User: How does this starting minibinder sit on its target, a metal-binding protein from Bacillota?

Target: MERLMTLARENGFTRWGAANLSAFQPLASVRAMCAADRCGQYGKNWACPPACGSLTQAAAAIARCRRGLLVQTTGPLAHPLDYPAMESLARQHKKSFQGFARQARLLHPGCLALTAGACTLCARCTCPTRPCRYPSKRLTSMEAYGLWVSDICQKSGLPYNYGPQTLTYTSCVLIAEE

Starting design: DNEKLLKEIEEVAEEIKELLQNSPVFHGIPFKELYKLYRKYKKKGDLKELAKELKKFLEKIKKQ

Backbone model:
């Protein structure tokens, strides 16, 4: 755990905390919201449902883990509807997590790395018609695993909302060992 | 007056942000739609209509 916390700091996350694995329950209600396809990525992204696997598979992957670290990127907004700042912050978080997940996998080869949002490695995902171009780099999100991120943060003792005119993105790494 | 209206707009917008952030599936599309609305009425200079449209959006998401 201390090595993962060092990696989180080095990759530029704003804050991190121990994950409460009892809160990591895949929810059919969360998966159903993905199926409503409001983001436009359902069935069109290898890291999104249905291609990312079933909730039963997600639960099995989580059950092999014993500990985890939540990692957050928090930043200011010029006003509550500052979409350009939100996009910039999302890109920052994605970049930080890509580096963090790579290093975490070297440290713990069996770890489960769950990012935020759909995979953005390609301008146009090859899903479903052609194989993924970067299968070793592709990361599935906590939301795609049916996880309710704000609820998990709360149950892990980590804030999800850091006050007015801020936005936070949260991701995690779960490990099989101590 | 405009100061009271700006404060009302900020309060409604912050409530919208909080509700969307707490959604099980948080994503940027609702914020993109809201940003377009914000820019439209800011360009017009019509703060009363902006406040009205934000309150309408807030009631819509409370029903979900």
């Amino acid at each position: 755990m201390e090595r993962l916390m060092t990696l989180a700091r080095e990759n530029g996350f704003t804050r991190w905390g121990a994950a409460n694995l009892s809160a990591f329950q895949p929810l059919a209600s969360v998966r159903a919201m993905c199926a409503a396809d409001r983001c436009g990525q359902y069935g069109k992204n290898w890291a999104c449902p249905p291609a990312c696997g079933s909730l039963t598979q997600a639960a099995a992957a989580i059950a092999r883990c014993r500990r985890g670290l939540l990692v957050q990127t928090t930043g200011p907004l010029a006003h509550p509807l500052d979409y350009p700042a939100m996009e910039s912050l999302a890109r920052q978080h994605k970049k930080s997590f890509q580096g963090f997940a790579r290093q975490a996998r070297l440290l713990h080869p069996g770890c489960l790395a769950l990012t935020a949002g759909a995979c953005t490695l390609c301008a146009r995902c090859t899903c479903p018609t052609r194989p993924c171009r970067y299968p070793s780099k592709r990361l599935t999100s906590m939301e795609a695993y049916g996880l309710w991120v704000s609820d998990i943060c709360q149950k892990s003792g980590l804030p999800y909302n850091y006050g007015p005119q801020t936005l936070t993105y949260t991701s995690c790494v779960l490990i099989a060992e101590e | 007056d405009n100061e009271k209206l700006l404060k009302e707009i900020e309060e409604v917008a912050e409530e919208i942000k909080e509700l969307l952030q707490n959604s099980p599936v948080f994503h940027g599309i609702p914020f993109k739609e809201l940003y377009k609305l914000y820019r439209k009425y800011k360009k017009k200079g019509d703060l009363k209509e902006l406040a009205k449209e934000l309150k309408k959006f807030l009631e819509k998401i409370k029903k979900q």

Advisor: Its first helix lies against target Pro80, Leu81 and Leu167, the following loop meets target Met33, Trp148 and Tyr169, and its second helix covers target His79, Tyr83 and Met86. All structures and binding outcomes here are computed estimates, not measurements.

User: That is our incumbent. Binder Asn22's backbone hydrogen-bonds to target Trp148, and binder His27 touches target Arg38. Is N22D+H27S a better binder?

Advisor: No, they are predicted to be on par, so the incumbent stays. Asp22 hydrogen-bonds to target Ser150, while Ser27 has no stable partner, suggesting that the histidine contact is dispensable or compensated.

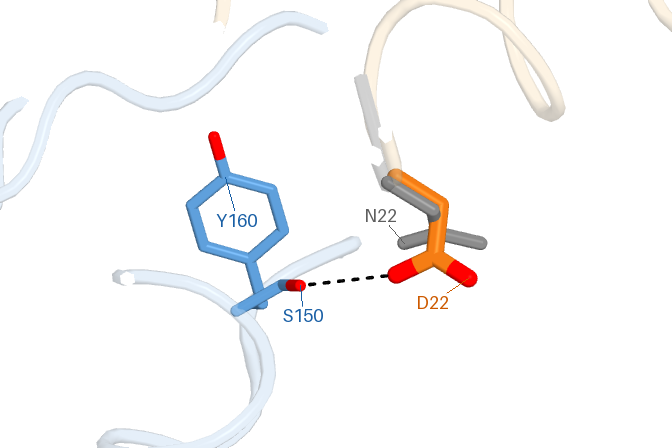
N22D, old side chain gray and new orange, with target Ser150 and Tyr160 in blue. Throughout, dashed lines are the polar contacts of just the one model drawn; the text goes by what most predictions agree on, which may be fewer bonds.

User: Binder Ala13 rests on target Pro80 and Leu81, and binder Phe31 on target Met86. Does A13H+F31K improve complementarity?

Advisor: No, predicted binding worsens greatly, and the candidate cannot be placed reliably. Bulk or charge may disrupt these hydrophobic contacts, though neither mutation can be singled out.

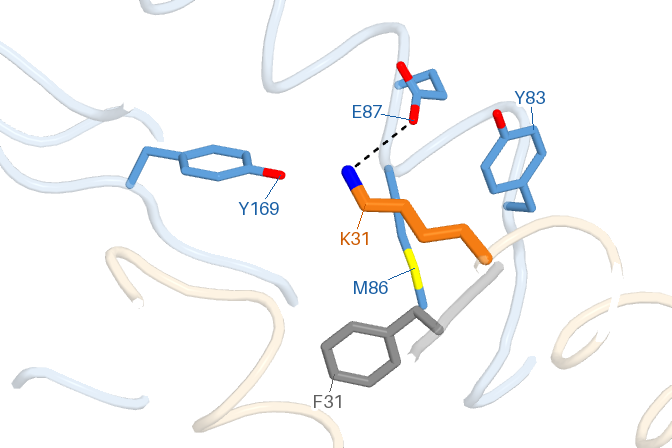
F31K with target Tyr83, Met86, Glu87 and Tyr169.

User: Binder Tyr38 leans on target His79. Would switching to Y38R improve the design?

Advisor: Yes, it is a predicted improvement and becomes the incumbent. Arg38 keeps that contact and adds a hydrogen bond to the histidine, probably because its flexible side chain positions a donor better.

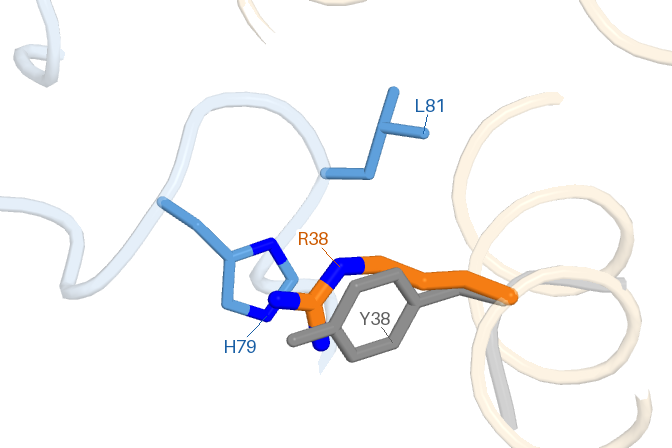
Y38R with target His79 and Leu81.

User: In the binder's loop, Pro24 touches target Val30, Met33 and Trp148, while binder Val25 touches target Met33 and Cys34. Is P24T+V25T better?

Advisor: No, it is predicted to bind far more poorly. The binder shifts, with Thr24 against target Cys39, Thr25 only grazing the surface, and Glu14 leaving target Pro80 and Pro164. A more polar, less rigid loop probably suits the hydrophobic patch less.

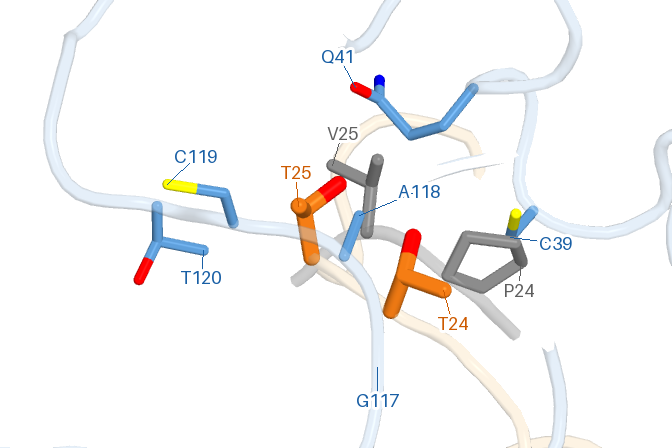
P24T+V25T, the old binder overlaid on the new pose, with target Cys39, Gln41, Ala118 and Thr120.

User: Does V25L improve the fit where the valine meets target Met33 and Cys34?

Advisor: No, predicted binding worsens. Leu25 keeps only target Met33, which binder Pro24 now loses. The longer side chain may crowd the loop out of position.

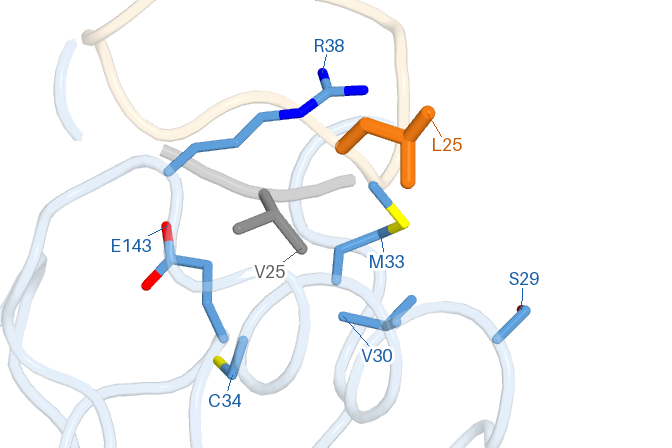
V25L with target Val30, Met33 and Cys34.

User: Binder Gln21 contacts target Leu167 and Tyr160, hydrogen-bonding to the latter's backbone. Binder Ser23 skims target Met33 and Trp148. Would Q21W+S23M be a step forward?

Advisor: Yes, a computed improvement, and both mutations carry forward. Trp21 retains those neighbours, reaches target Tyr169 and hydrogen-bonds to target Thr168's backbone. Met23 makes no lasting contact, so the broad indole ring is the likelier contributor, though this candidate doesn't isolate it.

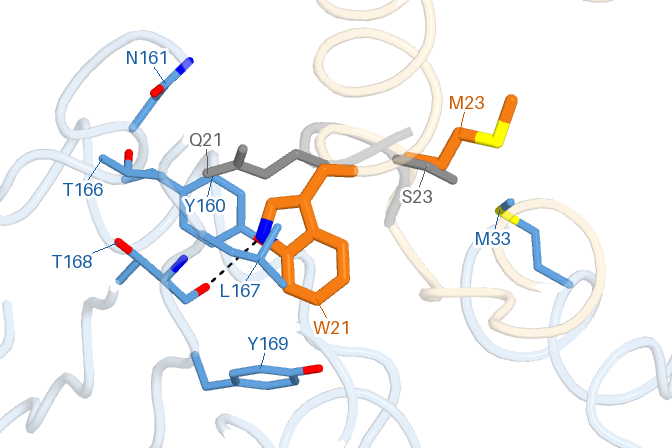
Q21W+S23M with target Met33, Tyr160, Leu167, Thr168 and Tyr169.

User: Binder Glu18 hydrogen-bonds to target Asn161, and binder Ile29 brushes target Arg38 and Cys39. Does E18V+I29Q bind better than the incumbent?

Advisor: Yes, it is predicted to, and it takes over. Val18 only grazes target Asn161, and Gln29 has no consistent partner. Binder Lys17 trades target Leu77 and Met86 for Leu167. These contacts don't explain the gain.

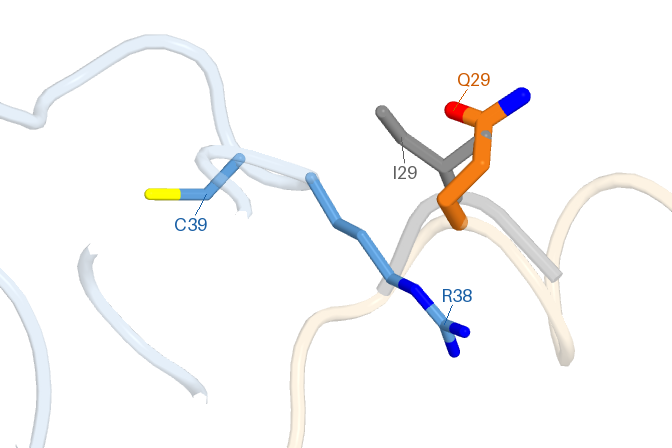
I29Q with target Arg38 and Cys39.

User: On the binder's second helix, Phe31 lies against target Leu81 and Met86. Does F31D improve the interface?

Advisor: No, modelled binding worsens sharply. Asp31 merely brushes target Arg38, and both interface helices lose other contacts. A short, charged side chain presumably cannot replace the ring on this hydrophobic surface.

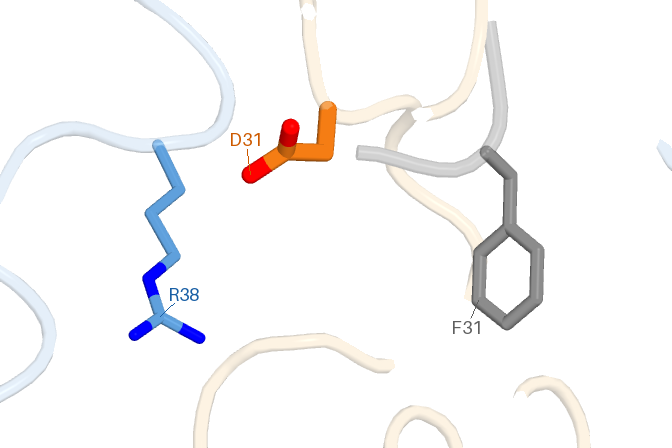
F31D, the old binder overlaid on the new pose, with target Arg38.

User: Binder Glu10 touches target Pro80, while binder Pro30 has no regular partner. Would adopting E10D+P30D help?

Advisor: Yes, the predicted gain makes it the incumbent. Asp10 still touches target Pro80, Asp30 forms a salt bridge with target Arg38, and binder Phe26 gains target Ala116 and Gly117. The charge pairing plausibly helps, but either mutation could contribute.

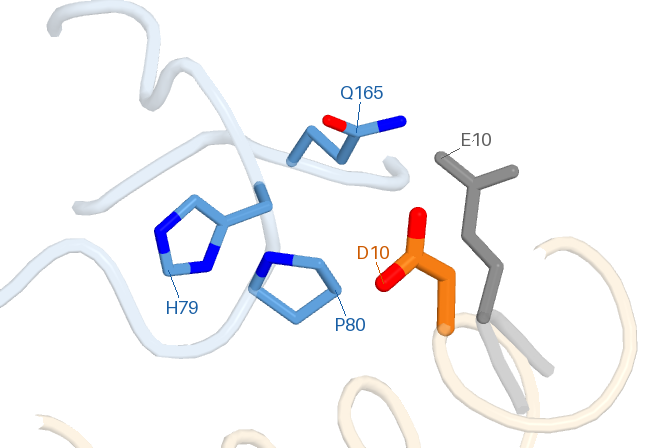
E10D with target His79, Pro80 and Gln165.

User: Binder Trp21 spans target Tyr160 and the strand from Leu167 to Tyr169. Is the W21L version better?

Advisor: No, it is a poorer binder in the prediction. Leu21 reaches only target Leu167, and the position's hydrogen bonds disappear. Hydrophobicity alone seems no substitute for tryptophan's breadth and ring NH.

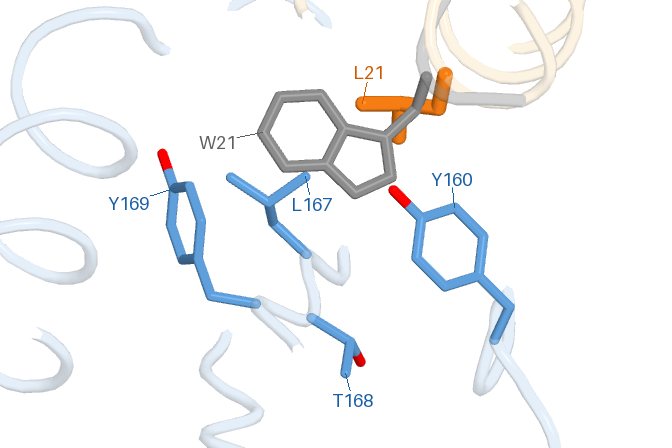
W21L with target Tyr160, Leu167, Thr168 and Tyr169.

User: Binder Gly28 lightly touches target Arg38, Cys39 and Tyr83. Does G28A improve complementarity?

Advisor: No, predicted binding is essentially unchanged, so glycine stays. Ala28 makes the same glancing contacts, its methyl apparently adding little.

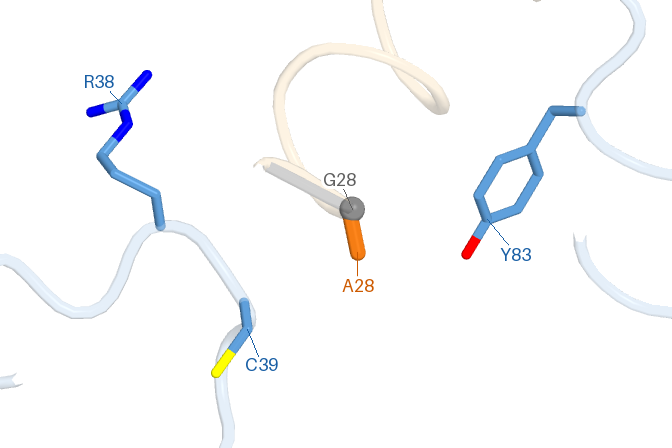
G28A with target Arg38, Cys39 and Tyr83.

User: Binder Leu6 and Lys44, on the first and second helices, don't engage the target. Would L6M+K44E improve on the incumbent?

Advisor: No, it is computed to be a lateral change and isn't kept. Neither new residue engages the target either, which probably explains it.

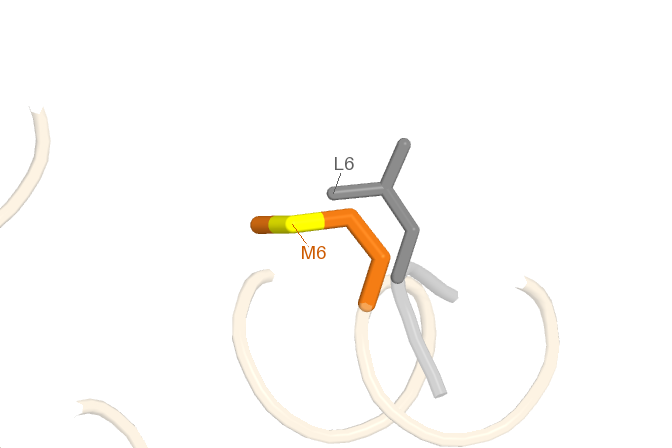
L6M, with no target residue near enough to draw.

User: Binder Leu20, in the first helix, lacks a persistent target contact, and Gly28 skims target Arg38, Cys39 and Tyr83. Is L20Q+G28A the better binder?

Advisor: No, it is predicted to be poorer. Gln20 finds no target partner, Ala28 grazes only target Tyr83, and binder Trp21 and Phe26 lose some contacts. Since G28A alone is neutral, L20Q is the likely cause, perhaps by disturbing the binder's own packing.

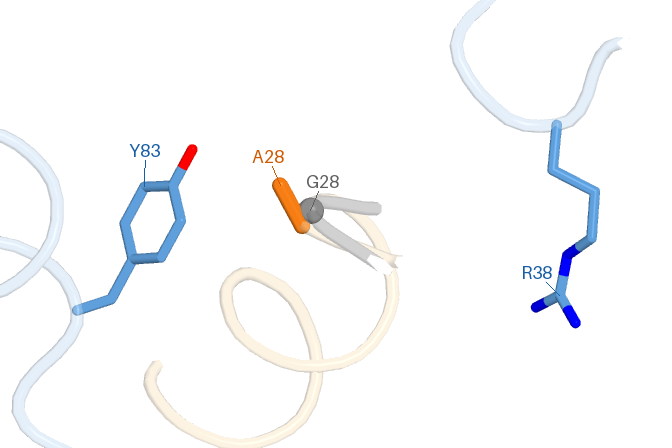
G28A with target Arg38 and Tyr83.

User: Does A13G improve the fit where the alanine rests on target Pro80 and Leu81?

Advisor: No, expected binding is about the same, and alanine stays. Gly13 hardly reaches either residue, so the methyl appears dispensable.

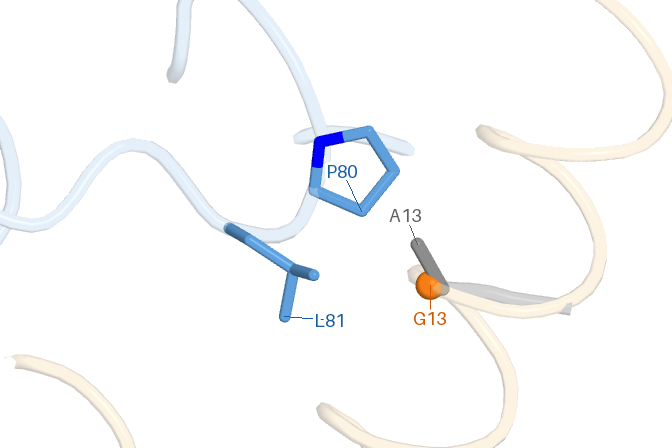
A13G with target Pro80 and Leu81.

User: Binder Gly28 has its light contacts around target Arg38, and Lys55, on the binder's third helix, has none that persist. Would G28A+K55R be an upgrade?

Advisor: No, it is a predicted sideways move, and the incumbent remains. Ala28 forms a backbone-to-backbone hydrogen bond with target Arg38, apparently worth little, while Arg55 stays unengaged.

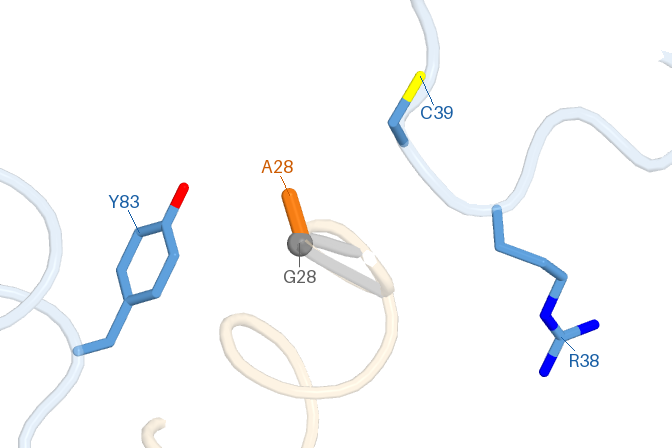
G28A with target Arg38, Cys39 and Tyr83.

User: Binder Ala13 meets target Pro80 and Leu81. Binder Phe26 sits against target Ala116, Gly117, Glu143 and Tyr169, with a backbone hydrogen bond to target Cys39. Is A13K+F26P better?

Advisor: No, its predicted binding is far poorer. Lys13 keeps alanine's partners. Pro26 keeps the backbone bond but otherwise touches only target Glu143, and binder Asn22 loses its backbone hydrogen bonds. Removing the aromatic ring and constraining the loop may be responsible, though the lysine could also hurt.

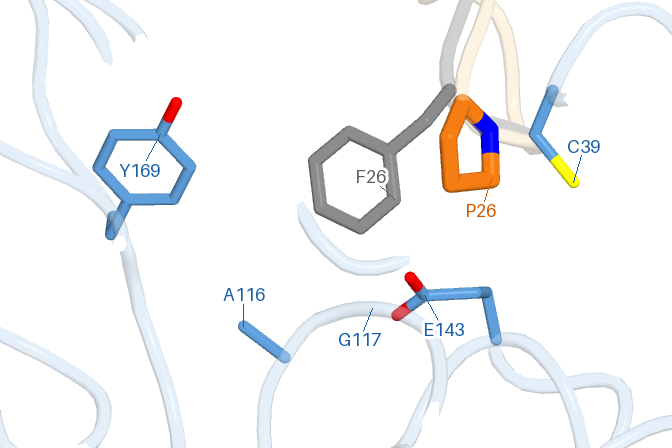
F26P with target Cys39, Ala116, Gly117, Glu143 and Tyr169.

User: Which design is best overall?

Advisor: The one carrying E10D+E18V+Q21W+S23M+I29Q+P30D+Y38R. It is predicted to bind far better than the start, with a confidently modelled interface.

Final design: DNEKLLKEIDEVAEEIKVLLWNMPVFHGQDFKELYKLRRKYKKKGDLKELAKELKKFLEKIKKQ

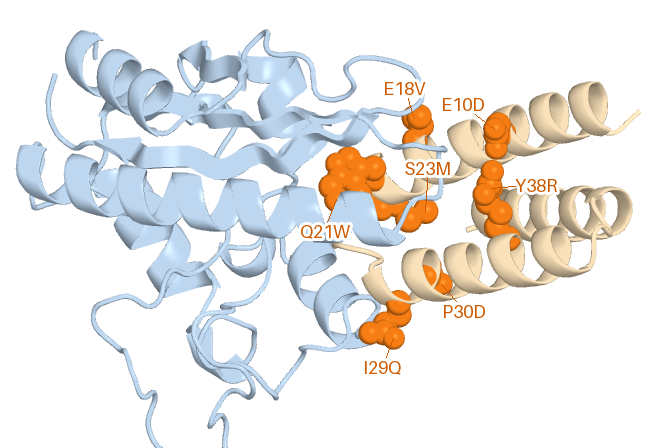
The final complex, target pale blue and binder pale orange, with mutated side chains as orange spheres.

User: What does this target want from a binder?

Advisor: The predictions favor aromatic anchors: binder Trp21 along the target's Leu167 to Tyr169 strand, binder Phe31 on target Leu81, Tyr83 and Met86, and probably binder Phe26 by target Ala116 and Gly117. The binder's compact, nonpolar Pro24 and Val25 suit the patch around target Met33. Among polar contacts, they favor binder Arg38 hydrogen-bonding to target His79 and, less certainly, binder Asp30 pairing with target Arg38.

They argue against charge at binder position 31, leucine at 21 or 25, and paired threonines at 24 and 25. Glutamine at 20, proline at 26 and bulky residues at 13 also look risky, though each appears only alongside another mutation.